Q: The target is a DUF4399 domain-containing protein from Pseudomonadota: MKIILMMSLFWLTTTAAIAEVNGPGDTQVYFMHLQDGDEVTSPVKVVFGLKGMGVAPAGVDPTVFKHVGHHHLFINSALTADMAGQVIPADNNHLHFGGGQTETTLNLKAGTYQLRLVLADPYHRIHQPIIASKAITIYVREDHYED

The starting binder is a nanobody, numbered sequentially along its chain: EVQLLESGGGLVQAGDSLRLSCAASGRTSRIQFMGWFRQAPGKEREFVAAINLIADNTYYADSVKGRFTISRDNAKNTVYLQMNSLKPEDTAIYYCAAITYFLVGSTERPEEYDYWGQGTQVTVSS

A model of the two together, with the target as the first chain:
């Protein structure tokens, strides 16, 4: 009973706050290589996947180039349905990859981190419907010294 | 280890512009954030601006928003602070600082920064 309740709580943190993850044309955004529950050490390489939509940098005219966007990485931040169409905040919980980057490397201290990829148009507005990955939880262990 | 070298400080008139540079050397691939702090005589060191080097995020103190712009040159491991519409209240020693671990949350606290430059004086006269 306790284990089932703990598993249900973990499941709820990964799904209950998640809005629709697929957009027009079966668009999918996902983590490559990182999986929910992974135990890693820093530096943590995060590779962004995108299927069914093109990557475009920030500032590209969305009236000319439709069905494009770029990745944002949510760190320890919930994604809710009311965020559709809104501009993503530019803080340390919401990383913008407005150059069209498809990867980054995080030097995370040991700890637990929830990660989610969220797609937004060239003006940083979340698509309607929301195009986002499932949240994953990673466990960063203390590194064994200099990389 | 990381070494930071500021340049571009000087004496200017109110309303003028000035561009500070901070060149990073050493183990620069480890740097996750770089920022600018300033310290006026008799005051505590205060946050000015920061830039995330592994994404595109920038951060500004309310007192400088709209006037200062932080930017970087990826090829030169250099961060810039463009200071426009300078006021006498901007007079301070400006310090470049860097963090080699990613911070979830605020980058505004000086105790979070691992490396510091020697500082460059900016004086804005009336």
């Amino acid at each position: 009973m306790k284990i089932i309740l703990m598993m249900s709580l973990f499941w709820l943190t990964t799904t209950a706050a998640i809005a629709e993850v697929n957009g027009p044309g079966d668009t999918q955004v996902y983590f490559m290589h990182l999986q929910d529950g992974d135990e890693v050490t820093s530096p943590v390489k995060v590779v962004f996947g995108l299927k069914g939509m093109g990557v475009a940098p920030a500032g590209v005219d969305p009236t000319v180039f439709k069905h494009v966007g770029h990745h944002h990485l949510f760190i320890n931040s919930a994604l809710t349905a009311d965020m559709a169409g809104q501009v993503i905040p530019a803080d340390n919980n919401h990383l913008h990859f407005g150059g069209g980057q498809t990867e980054t490397t995080l030097n995370l201290k040991a700890g637990t981190y929830q990660l989610r990829l969220v797609l937004a148009d060239p003006y940083h507005r979340i698509h309607q419907p929301i195009i986002a990955s499932k949240a994953i939880t990673i466990y960063v262990r203390e590194d064994h010294y200099e990389d | 280890e990381v070494q930071l070298l500021e340049s571009g400080g000087g004496l200017v008139q109110a309303g003028d512009s000035l561009r500070l540079s901070c060149a990073a050397s050493g183990r620069t691939s480890r740097i996750q954030f770089m920022g600018w702090f300033r310290q006026a005589p008799g005051k505590e060191r205060e946050f000015v601006a920061a830039i995330n080097l592994i994404a595109d995020n920038t951060y500004y103190a309310d007192s400088v928003k709209g006037r200062f712009t932080i930017s970087r040159d990826n090829a030169k491991n250099t961060v810039y602070l463009q200071m426009n519409s300078l006021k006498p209240e901007d007079t301070a020693i400006y310090y470049c600082a860097a963090i080699t671990y990613f911070l979830v949350g605020s980058t505004e606290r000086p105790e979070e920064y691992d490396y510091w430059g020697q500082g460059t004086q900016v004086t804005v006269s009336s």

A: Every structure and outcome here comes from computational prediction, with nothing measured in a lab.

Q: What does Y101T+L103F do in the binder's CDR3?

A: It underperforms badly in silico, so the starting design stays the baseline. Binder Tyr101 rests against target Asn107 and Lys109, which the shorter threonine only grazes. Position 103 keeps its backbone hydrogen bond to target Asn92, but nearby packing loosens. Losing the tyrosine ring may be responsible, though neither swap is isolated.

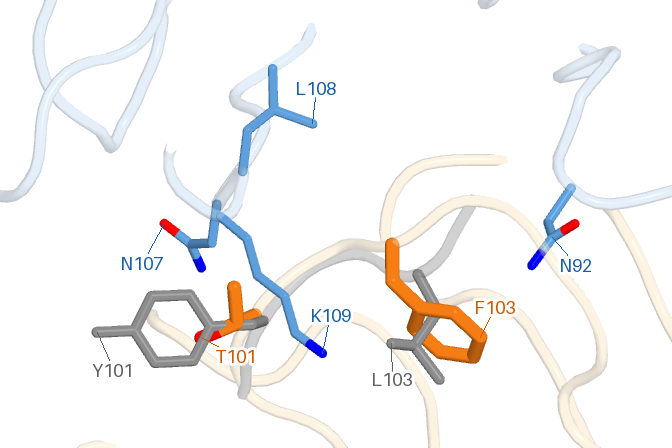
Y101T+L103F, with old side chains gray, new ones orange, and target Asn92, Asn107, Leu108 and Lys109 blue. The close-ups each come from a single predicted structure, whose polar contacts are dashed; the text counts only contacts that most of the models share.

Q: How about D56L in CDR2?

A: That is predicted to be strongly deleterious. Binder Asp56 pairs backbones with target His96, lies against Phe97, and hydrogen-bonds to Gln101 and the backbone of Gly98 and Gly99. Leucine only leans on Gly98. This glycine loop probably suits a carboxylate, which accepts hydrogen bonds as a hydrocarbon cannot.

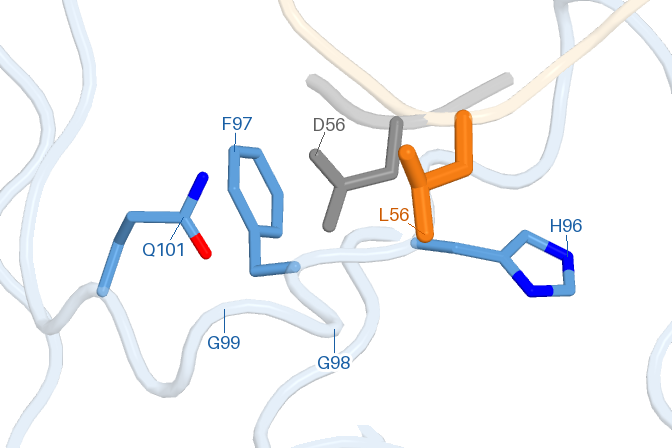
D56L beside target His96, Phe97, Gly98, Gly99 and Gln101.

Q: And N52M+A55W, also in CDR2?

A: The design is inferior by the score. Met52 makes firmer contact with target Asn92 than Asn52 does, but Trp55 loses alanine's fit against target Leu95 and Phe97. Binder Gln32 and Ile54 also lose hydrogen bonds, suggesting that the added bulk shifts the binder.

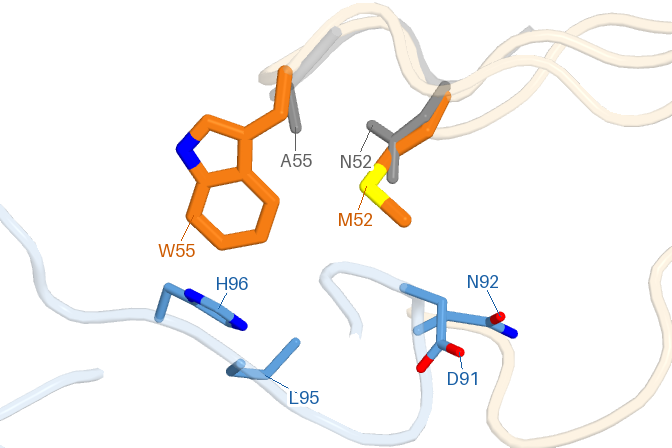
N52M+A55W near target Asp91, Asn92, Leu95 and His96, with the old binder overlaid on the new pose.

Q: What comes of R30H+G105S, in CDR1 and CDR3?

A: The pair is predicted to be neutral and is not kept. Binder Arg30's salt bridge to target Glu146 gives way to a faint histidine contact with Asn107, so that bridge appears dispensable. Ser105 preserves glycine's backbone hydrogen bond to target Asn92.

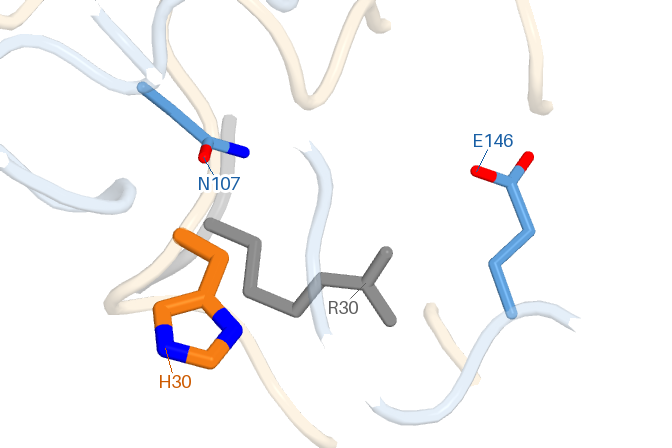
R30H with target Asn107 and Glu146.

Q: What about G105Y?

A: It is about level with the baseline by the score, and glycine stays. The bond to target Asn92 survives again, presumably because it needs only the binder's main chain. Binder Arg30 gains a hydrogen bond to target Asn107 without evident benefit.

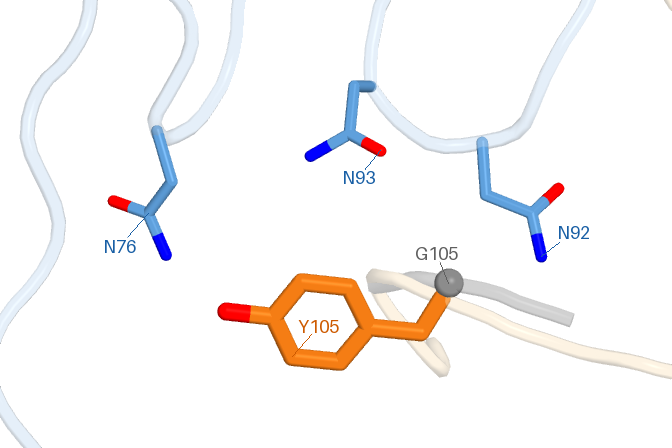
G105Y near target Asn76, Asn92 and Asn93.

Q: How does Y101E fare in CDR3?

A: It underperforms in silico. Glutamate still meets target Lys109 but gives up tyrosine's packing against Asn107, and binder Asp56 loses its fit against target Phe97. A charge complementary to the lysine apparently cannot replace the broad ring.

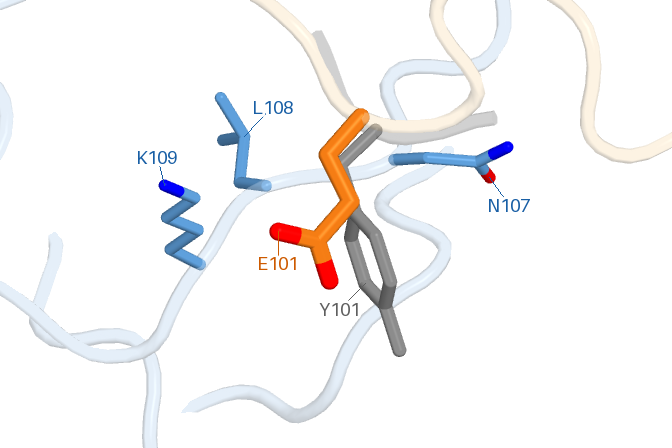
Y101E beside target Asn107, Leu108 and Lys109.

Q: And Q32N in CDR1?

A: This swap is predicted to be deleterious. Binder Gln32 lies against target Asn107 and hydrogen-bonds to its backbone, while asparagine hardly reaches it. The amide is the same but sits on a shorter stalk, so length probably matters. Binder Tyr59, Phe102 and Val104 lose some packing too.

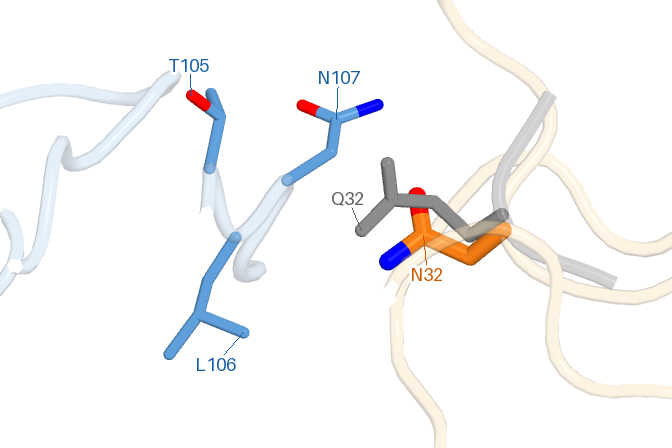
Q32N alongside target Thr105, Leu106 and Asn107.

Q: What does F33Y do next door?

A: It outperforms the starting design in silico and becomes the baseline. Binder Phe33 already sits against target Asn92. Tyrosine keeps that contact and adds a hydrogen bond, plausibly because its hydroxyl gives this polar residue a partner. Binder Val104 loses its contact with target Ile75, which therefore seems nonessential.

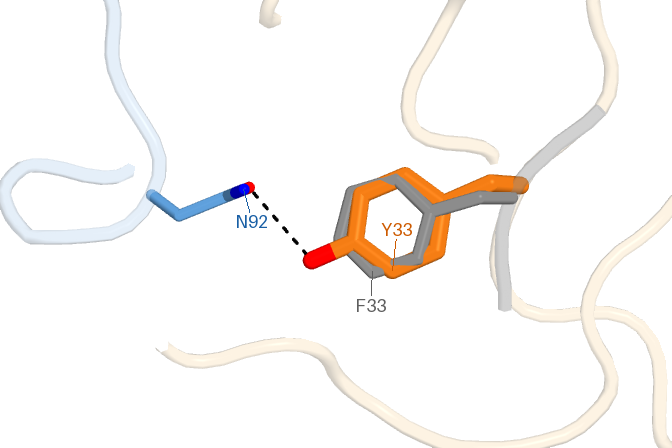
F33Y with target Asn92.

Q: From there, what about Y33G+A55S, in CDR1 and CDR2?

A: The result is far inferior by the score, and Tyr33 and Ala55 stay. The binder cannot be placed reliably, so its new contacts are unknown. Glycine removes the ring and hydroxyl at target Asn92, while serine brings polarity to a position facing hydrophobic Leu95 and Phe97. Either could contribute.

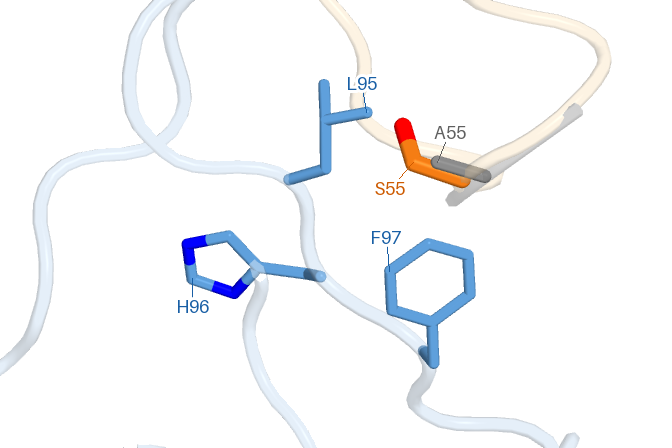
A55S overlaid on the earlier pose, near target Leu95, His96 and Phe97.

Q: What happens with F102T+L103F in CDR3?

A: It underperforms by a wide margin in silico. Binder Phe102 nestles among target Ile75, Asn92, Leu95, Leu106 and Leu108. Threonine keeps the backbone pairing with target Asn107 and adds a hydrogen bond there, but packs only against Leu106. Where Leu103 just brushes target Asn92, Phe103 engages it along with Ile75 and Tyr113. Those gains seem unable to offset vacating the largely hydrophobic patch.

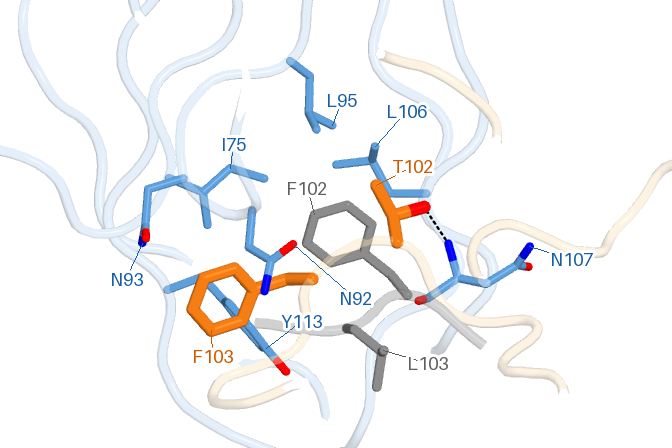
F102T+L103F among target Ile75, Asn92, Asn93, Leu95, Leu106, Asn107 and Tyr113.

Q: And Y101E again, now alongside Tyr33?

A: Here it is predicted to be severely deleterious. Binder Tyr101 lies along target Lys109 in the baseline, and with glutamate no dependable complex emerges. The contacts do not explain why the penalty is larger in this background.

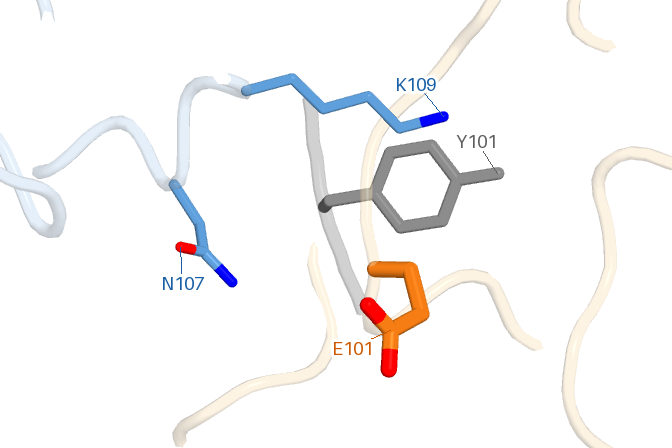
Y101E overlaid on the earlier pose, beside target Asn107 and Lys109.

Q: What about F102H?

A: By the score, it is greatly inferior. Binder Phe102 covers the patch around target Leu95, Leu106 and Leu108, whereas the histidine design has no trustworthy placement. Histidine is aromatic but smaller and more polar, so a ring alone appears insufficient.

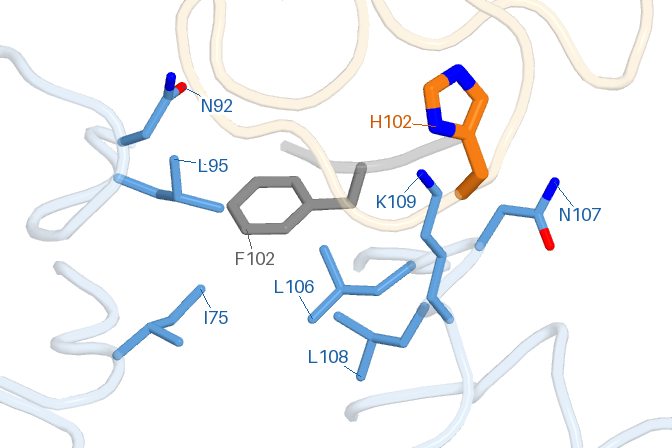
F102H overlaid on the earlier pose, among target Ile75, Asn92, Leu95, Leu106, Asn107, Leu108 and Lys109.

Q: How does Y101L+G105L do in the same loop?

A: It underperforms heavily in silico. The baseline has Tyr101 against target Lys109 and Gly105 bonded to target Asn92, but this design's arrangement is too uncertain to read. Since position 105 tolerates serine and tyrosine, losing Tyr101 is the likelier cause, though that is unproven.

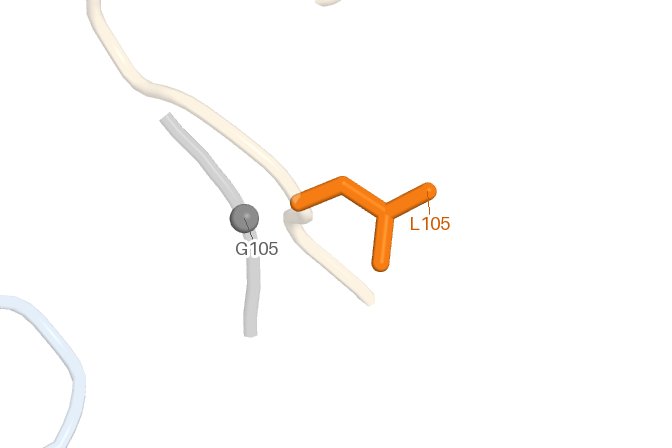
G105L overlaid on the earlier pose, with no target residue close enough to draw.

Q: And I99L+T100I, also in CDR3?

A: The pair is predicted to be beneficial and joins Tyr33 in the baseline. Position 99 has no consistent target contact before or after, and position 100 keeps its backbone hydrogen bond to target Asn107. Binder Gln32 gains packing against target Leu106. The swaps may subtly reposition the loops, but their own contacts do not explain the gain, and neither can be credited alone.

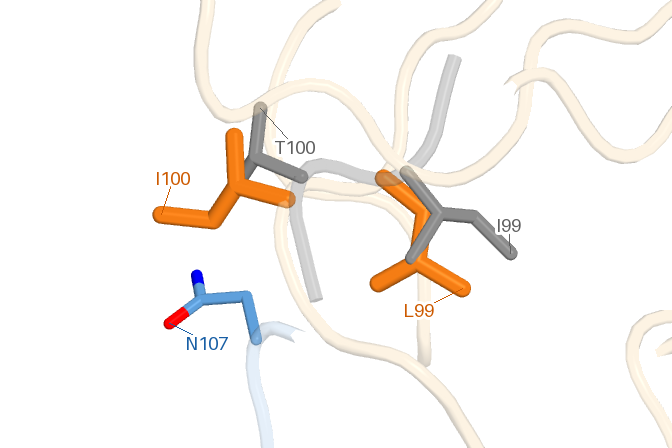
I99L+T100I near target Asn107.

Q: What does F102K+T107D do in CDR3?

A: It is far inferior by the score and is dropped, with no credible docking to inspect. Binder Thr107 only skims target Asn92, whereas Phe102 occupies the hydrophobic patch. The cost of burying lysine's charge there is a plausible cause, though the aspartate may contribute.

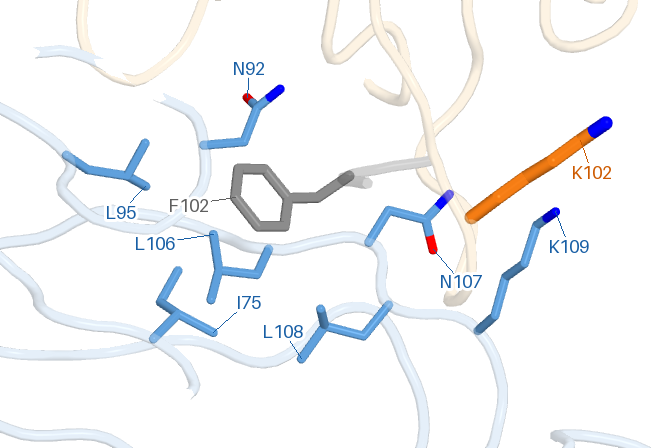
F102K overlaid on the earlier pose, among target Ile75, Asn92, Leu95, Leu106, Asn107, Leu108 and Lys109.

Q: Which design is best overall?

A: The one carrying F33Y+I99L+T100I, which is far superior to the start by the score and has a confidently predicted interface: EVQLLESGGGLVQAGDSLRLSCAASGRTSRIQYMGWFRQAPGKEREFVAAINLIADNTYYADSVKGRFTISRDNAKNTVYLQMNSLKPEDTAIYYCAALIYFLVGSTERPEEYDYWGQGTQVTVSS

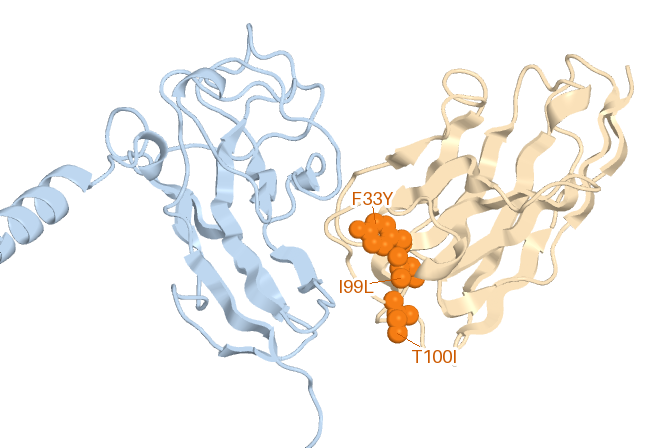
The final complex, with the target pale blue, the binder pale orange, and the F33Y+I99L+T100I side chains as orange spheres.

Q: So what does this target want from a binder?

A: The predictions favor a hydrophobic anchor surrounded by well-placed hydrogen bonds. In CDR3, that means phenylalanine at 102 against target Ile75, Leu95, Leu106 and Leu108, tyrosine at 101 beside target Lys109, and backbone bonds to target Asn107. Leu99 and Ile100 are favored as a pair.

In CDR1, Gln32 has the length to reach the target backbone, and Tyr33 offers target Asn92 both a ring and a hydroxyl. In CDR2, Asp56 suits the target's glycine loop, and small Ala55 fits against target Leu95 and Phe97. Binder Ile54, Asn57 and Tyr59 add modelled hydrogen bonds but are never varied, while positions 30 and 105 look more forgiving.

The predictions argue against polar or charged residues at 102, removing the ring at 101, shortening 32, or making 56 hydrophobic. Less certainly, since the evidence comes from paired swaps, they also disfavor glycine at 33 and added bulk or polarity at 55.